Our target is a DUF5685 family protein from Eubacteriales.

Here is its sequence: MENLKKLEDEKSTNIDAVSNTFGNLMGEIFSYKDDQYRDDLRNIGFNIGKYIYTLDAYEDLDKDVKKGRYNPFIEYIDKKEELKQKVDRLISISLGYLAQSIDNLHIKANINIIENIVYSGVYLRYKNILNKGCEVNVQQSYL

And here is the starting minibinder: MNNEKYKRIIEKFREAIKKRGIKSVFDINSPHFEKIEKELKEVNPDLTPTEVALIMILLFATYSR

Modelled complex:
């Protein structure tokens, strides 16, 4: 918490530093039980935290700039296609580690619920958000 | 059915978030996690503790802002 606030107060554009700090917070929150699953749940929380932070920063860039608020992607305000490609790569990496960590839990009975949330709730949500900017631009072109 | 169970989990998660006045995922803390985990278990008693923890982590990723 304090480390993330410090990086944001300093106007850091190091997305790895800020997203890792939030990922560590999420990892600690979700791994507080001392059992055999703790390390895998920490990694899952960490990678979900990076996903959340990175995707929210992407979604909020225009609004944050307009309101004079901090955003780690400020340098990309005029480079939206480059930012989209960068965010796509960052999130793909985090979701790859997420999938590996979930596999390590060896869930059997309710794996279909887990897979539905991962695909429809996590994966497709990120793809839809990245494509939404393109959809808005296309709609404006036809008007 | 899996689709109906999925819907119950989503509905309960959204109720739990709203009940606590959580407006952003950045507002989440350990007491919130423990309470929401308990409420998810109430609706889905056949889930293991590890499954509930995992489902909760994943649902925070789906939380819009």
């Amino acid at each position: 918490m304090e480390n993330l606030k410090k990086l944001e107060d300093e106007k850091s554009t190091n997305i790895d530093a800020v997203s890792n700090t939030f990922g560590n917070l999420m990892g600690e929150i979700f791994s507080y039980k001392d059992d055999q699953y703790r390390d895998d749940l920490r990694n899952i929380g960490f990678n979900i935290g990076k996903y959340i932070y990175t995707l929210d920063a992407y979604e909020d860039l225009d609004k944050d700039v307009k309101k004079g608020r901090y955003n780690p992607f400020i340098e990309y305000i005029d480079k939206k296609e480059e930012l989209k490609q960068k965010v796509d790569r960052l999130i793909s990496i985090s979701l790859g580690y997420l999938a590996q960590s979930i596999d390590n839990l060896h869930i059997k009975a309710n794996i279909n619920i887990i897979e539905n949330i991962v695909y429809s709730g996590v994966y497709l949500r990120y793809k839809n958000i990245l494509n939404k900017g393109c959809e808005v631009n296309v709609q404006q072109s036809y008007l | 059915m899996n689709n109906e169970k999925y819907k119950r989990i989503i509905e309960k998660f959204r109720e739990a978030i709203k009940k606590r006045g959580i407006k952003s995922v950045f507002d989440i803390n350990s007491p919130h996690f423990e309470k929401i985990e308990k409420e998810l278990k109430e609706v889905n008693p056949d889930l293991t503790p590890t499954e509930v923890a995992l489902i909760m982590i994943l649902l925070f990723a789906t939380y819009s802002r």

All structures and binding outcomes here are computational predictions, and none has been measured.

Let's begin with the binder mutant p.Glu34Phe/p.Thr62Gln, which ranks far lower than the starting design. Originally, Glu34 rests against the target's Tyr32, and Thr62, in the binder's third helix, against the target's Gly121. The model cannot place the mutant reliably, so we have no new contacts to inspect. A long glutamine might fit poorly where a helix comes close to glycine, but either replacement could be responsible. We keep neither.

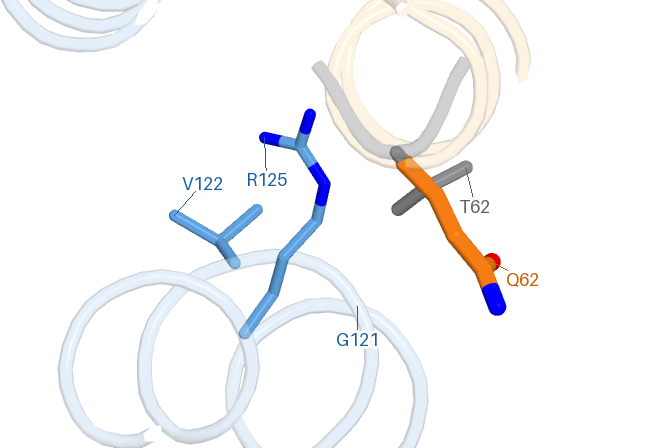
Here is p.Thr62Gln near target Gly121, Val122 and Arg125, with the old side chain gray, the new one orange and target residues blue. The close-ups each come from a single predicted structure, whose polar contacts are dashed; the description keeps to bonds found in a majority of the models.

The mutant p.Phe26Leu/p.Ala53Ile is predicted to strengthen binding. In a binder loop, Leu26 keeps the contact with target Phe22 but gives up target Tyr53. In the binder's third helix, Ala53 reaches only target Leu41, whereas isoleucine also reaches Phe30, Tyr32 and Lys33. The larger hydrophobic side chain plausibly fills spare room, although we cannot divide the credit. Both replacements enter the best design so far.

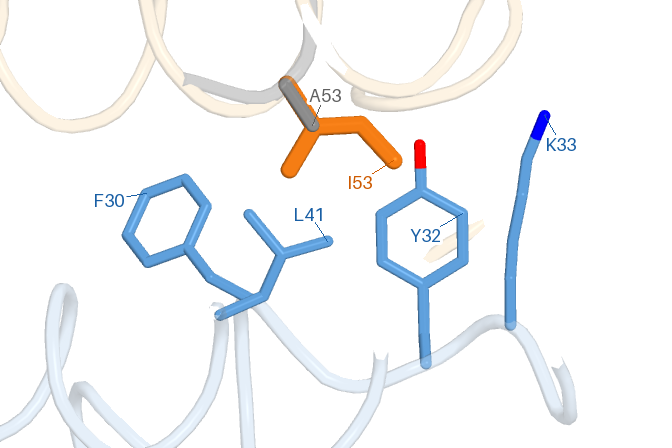
We see p.Ala53Ile among target Phe30, Tyr32, Lys33 and Leu41.

Next, p.Arg65Lys is predicted to be harmless, ranking about the same. At the binder's C-terminus, arginine forms salt bridges with target Glu59 and Asp60. Lysine keeps the bridge to Asp60 and sits near the target's similarly charged Lys63. Either positive side chain seems to serve, and arginine stays for now.

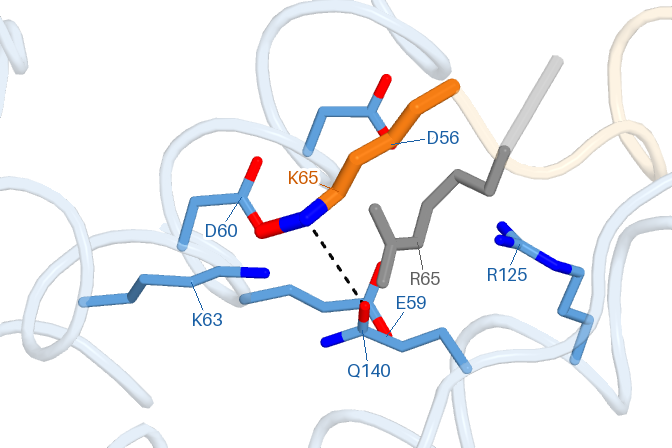
This is p.Arg65Lys with target residues including Asp56, Glu59, Asp60 and Lys63.

With p.Ile57Ala/p.Arg65Lys, the design ranks higher. Ile57, in the third helix, touches target Phe30, Ile44, Gly45 and Ile48; alanine retains just Phe30. Lys65 now only grazes target Asp56 and Asp60, without arginine's salt bridges. Since the lysine alone makes little difference, alanine is the likelier source of the gain, perhaps because a smaller side chain lets the helix settle more comfortably. We carry both forward.

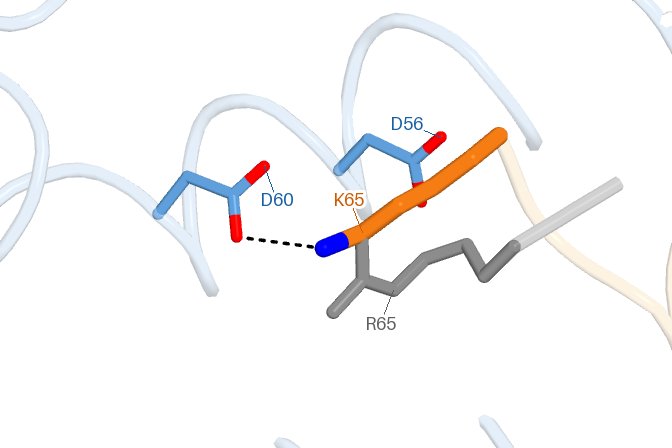
Here p.Arg65Lys appears by target Asp56 and Asp60, with the old binder overlaid on the new pose.

The mutant p.Glu51Met is predicted to be very damaging. Glu51, in the third helix, lies against target Ile107 and Asn110 and hydrogen-bonds to the latter. Methionine keeps both neighbors and adds target Ile114, but the hydrogen bond disappears, as does binder Leu47's contact with Asn110. Extra hydrophobic contact apparently cannot make up for that polar partnership, so glutamate stays.

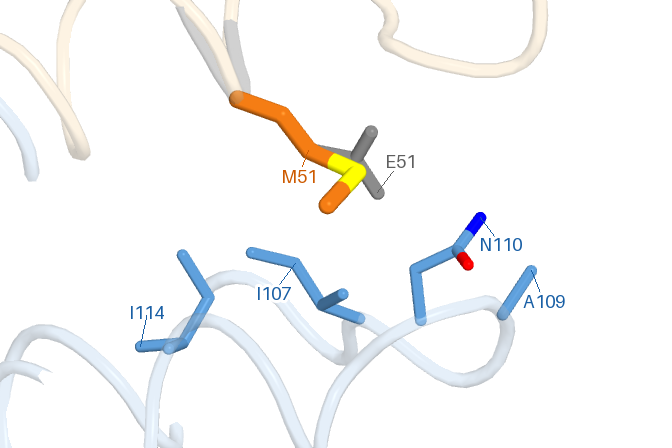
We see p.Glu51Met beside target Ile107, Ala109, Asn110 and Ile114.

Now take p.Met1Glu/p.Ala57Ser, which is much less likely to bind, by the model. Binder position 1 has no lasting target contact in either form, and position 57 touches target Phe30 as alanine or serine. A hydroxyl in these hydrophobic surroundings may be costly, since it must shed water, though an effect of the N-terminal glutamate remains possible. Both are dropped.

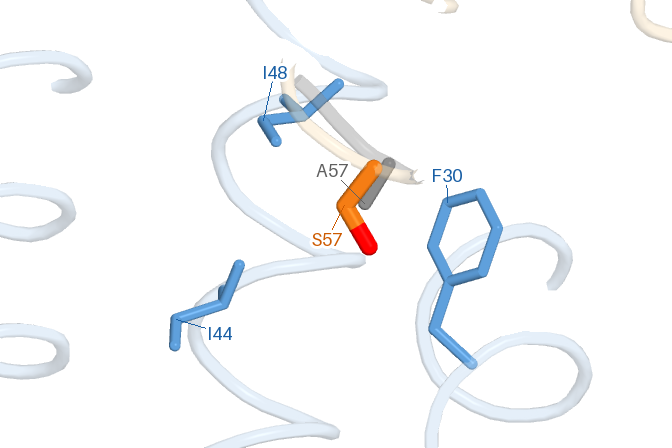
This view shows p.Ala57Ser with target Phe30, Ile44 and Ile48.

In the binder's first helix, p.Tyr6Arg is predicted to be helpful. Tyrosine leans on target Asn116, Ile117 and Leu143, while arginine lies along Ile113 and Asn116 and hydrogen-bonds to Asn116. Its hydrocarbon stem and polar tip may suit this mixed surface. Elsewhere, some contacts go, but binder Ile10 meets target Ile117 and binder Asp46 gains a hydrogen bond to target Asn110. This becomes the best design so far.

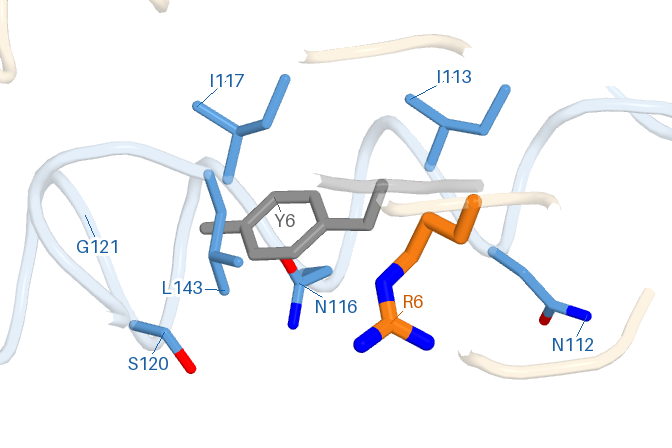
Here is p.Tyr6Arg with target residues including Ile113, Asn116, Ile117 and Leu143.

The replacement p.Asp46Asn is predicted to weaken binding sharply. In a binder loop, aspartate hydrogen-bonds to target Asn110, which asparagine hardly reaches. Binder Ile9 and Ile28 also lose hydrophobic contacts. The two side chains are similar in size, so the charged carboxylate may simply be the better partner for the target's amide. We retain Asp46.

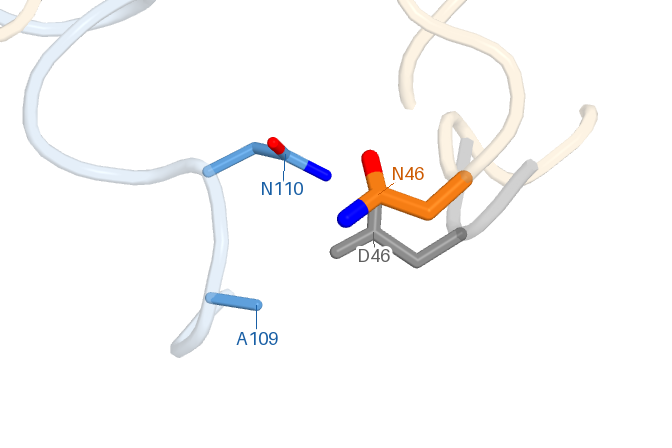
We see p.Asp46Asn next to target Ala109 and Asn110.

The mutant p.Arg14Glu/p.Glu34Arg ranks far lower. In the first helix, Arg14 touches target Leu143, and glutamate loses that contact. In the second, Arg34 engages target Tyr32 more fully than glutamate does. Meanwhile binder Ile9 and Ile10 leave target Ile113 and Ile117. Those losses may outweigh the gains, but we cannot separate the two charge reversals, and neither is kept.

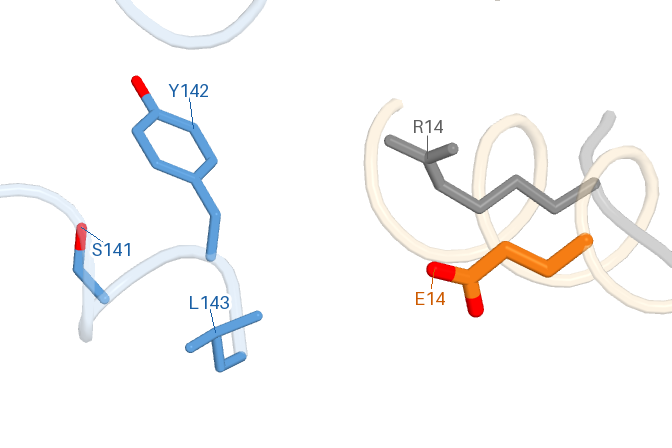
This is p.Arg14Glu near target Ser141, Tyr142 and Leu143.

For p.Arg6Tyr/p.Phe33Tyr, the predicted effect is very harmful. Tyr6 loses arginine's hydrogen bond to target Asn116 and only brushes Ile113. Phe33, in the second helix, nestles against target Ile29, Phe30 and Tyr32, but Tyr33 holds none of them, and the whole binder shifts. Undoing Arg6 probably costs something, and the hydroxyl at 33 may also disagree with a hydrophobic patch. We discard both.

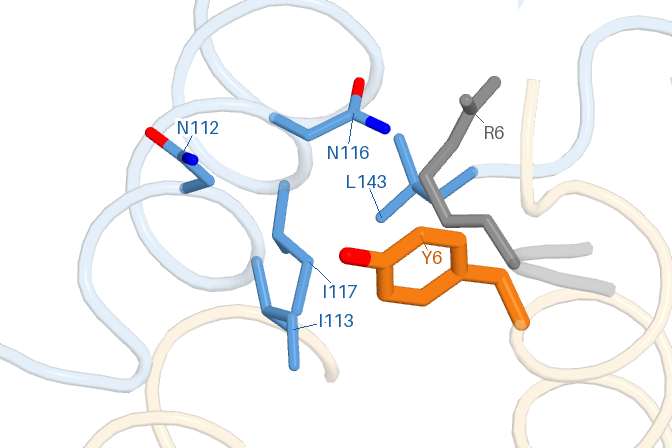
Here p.Arg6Tyr appears near target Ile113, Asn116 and Ile117, with the old binder overlaid on the new pose.

With p.Lys12Arg, the design is far less likely to bind, by the model. Neither side chain at this first-helix position makes a consistent target contact. Binder Ile9, Ile10 and Val25 lose their hold on target Ile113, Ile117 and Met26, but the contacts do not explain why so mild a replacement does this. Lysine stays.

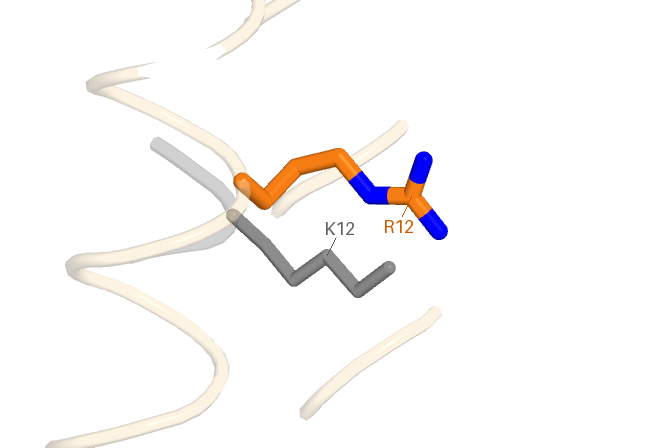
We see p.Lys12Arg with the old binder overlaid on the new pose and no target residue close enough to draw.

The pair p.Arg14Ala/p.Tyr63Arg is predicted to be tolerated, leaving the rank essentially unchanged. Ala14 gives up target Leu143, and Arg63, near the binder's C-terminus, only skims target Arg125, where Tyr63 has a backbone hydrogen bond. New contacts from binder Asn2 and Lys5 may compensate. The Leu143 contact thus looks dispensable, but the best design so far is unchanged.

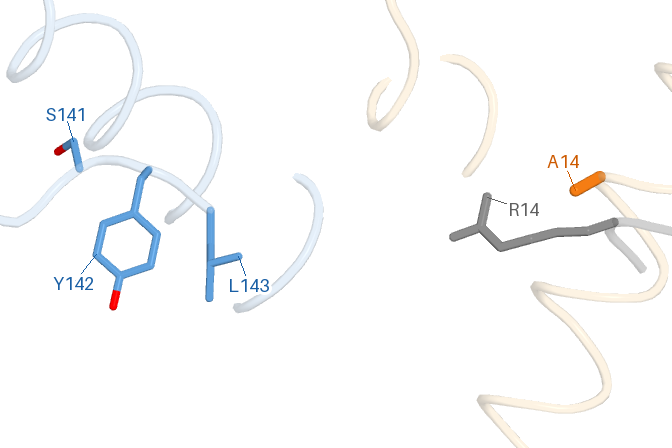
This view shows p.Arg14Ala with target Ser141, Tyr142 and Leu143.

Next comes p.Ile10Leu/p.Leu58Met, which ranks much lower. Before the change, Ile10 in the first helix touches target Ile113 and Ile117, and Leu58 in the third touches target Ile48, Ile117 and Val118. Afterward, there is no trustworthy arrangement to examine. Both replacements remain hydrophobic, suggesting that shape matters at one or both sites. Neither goes forward.

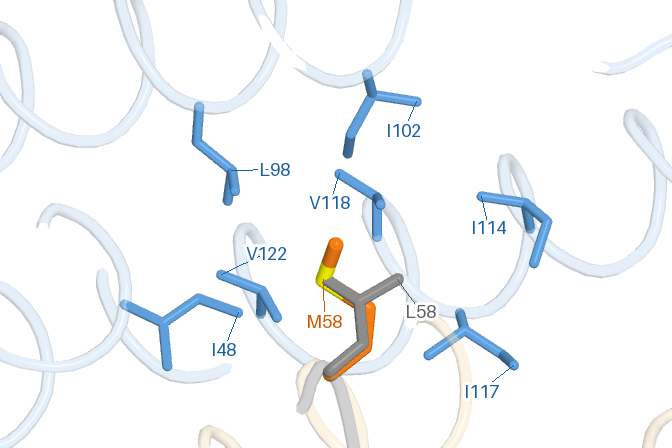
Here is p.Leu58Met among target residues including Ile48, Ile117 and Val118.

The mutant p.Ile53Phe is predicted to weaken binding greatly. Isoleucine fits among target Phe30, Tyr32, Lys33 and Leu41, whereas with phenylalanine the model finds no convincing way to dock. A rigid aromatic ring probably exceeds a space that accommodates alanine or isoleucine. We keep Ile53.

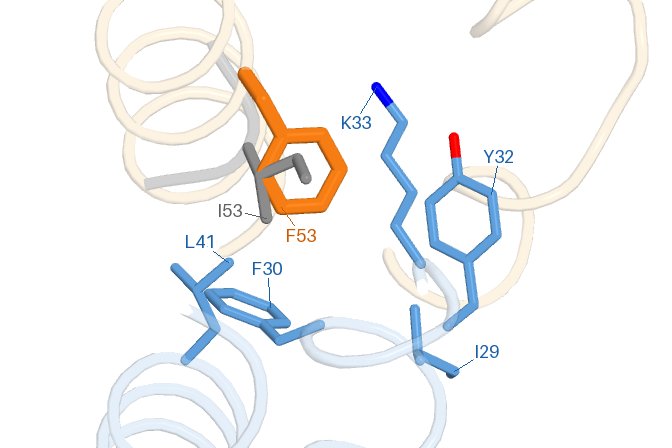
We see p.Ile53Phe with target Ile29, Phe30, Tyr32, Lys33 and Leu41.

Together, p.Ser30Pro/p.Pro49Ser are predicted to be advantageous. In the second helix, position 30 touches target Tyr32 before and after. In the third, Pro49 scarcely meets target Lys33, while serine hydrogen-bonds to it. Binder Phe60 also regains target Phe30. The new bond may help, as may proline's rigidity at 30, but neither replacement is tested alone. Both join the best design so far.

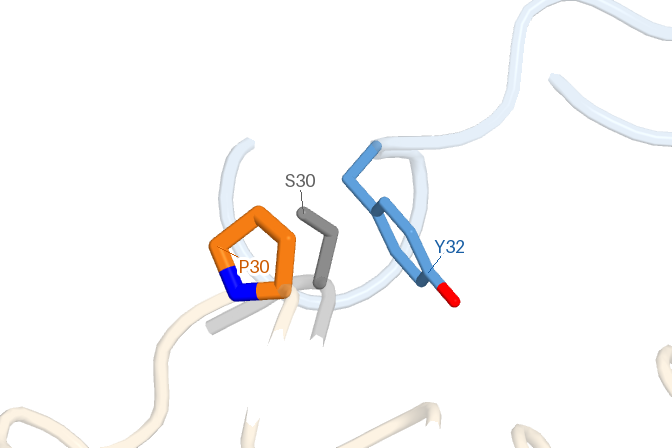
This is p.Ser30Pro beside target Tyr32.

The mutant p.Lys5Leu/p.Ile28Met ranks higher. In the first helix, leucine keeps lysine's contact with target Ile113, offering it a wholly nonpolar partner. In a binder loop, Met28 touches target Ile29 more lightly than isoleucine does. Elsewhere, binder Asn44 and Leu47 regain target Asn110, and binder Glu51 reaches target Ile114. The hydrophobic match at 5 is a plausible explanation, though the credit cannot be assigned. We keep both.

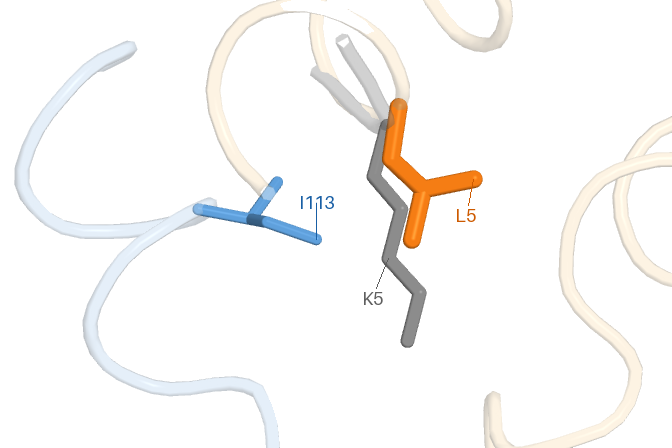
Here is p.Lys5Leu next to target Ile113.

That gives us the best design overall, which ranks far higher than the start and has a confidently predicted interface: MNNELRKRIIEKFREAIKKRGIKSVLDMNPPHFEKIEKELKEVNPDLTSTEVILIMALLFATYSK

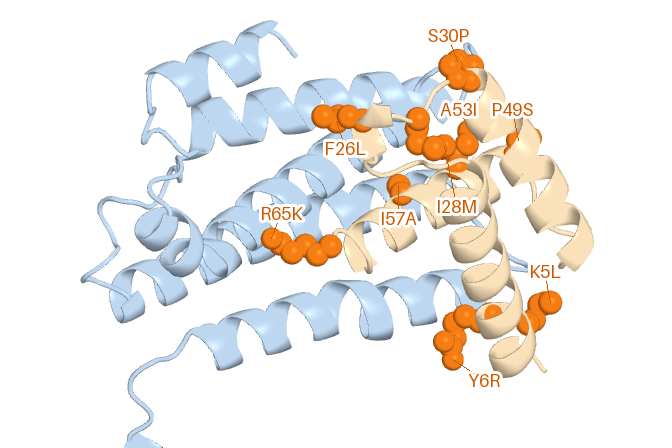
The whole final complex shows the target in pale blue, the binder in pale orange and side chains that differ from the start as orange spheres.

So what does this target want? The predictions favor a largely hydrophobic third helix, with binder Leu54, Ile55, Leu58 and Leu59 covering the target surface around Ile114, Ile117 and Val118. Against target Phe30, they favor a medium aliphatic residue at binder position 53, a small nonpolar one at 57 and phenylalanine at 33. Binder Leu5 and Ile9 cover target Ile113.

Around that core, they favor arginine at binder position 6, beside target Asn116, and carboxylates at 46 and 51, near target Asn110. Serine at 49 can partner target Lys33, and either lysine or arginine at 65 can meet target Asp60.

They disfavor an aromatic ring at binder position 53, removing either carboxylate and, for unclear reasons, arginine at 12. With less certainty, because these replacements come in pairs, they also argue against hydroxyls at 33 or 57 and against reshaping Ile10, Leu58 or Thr62.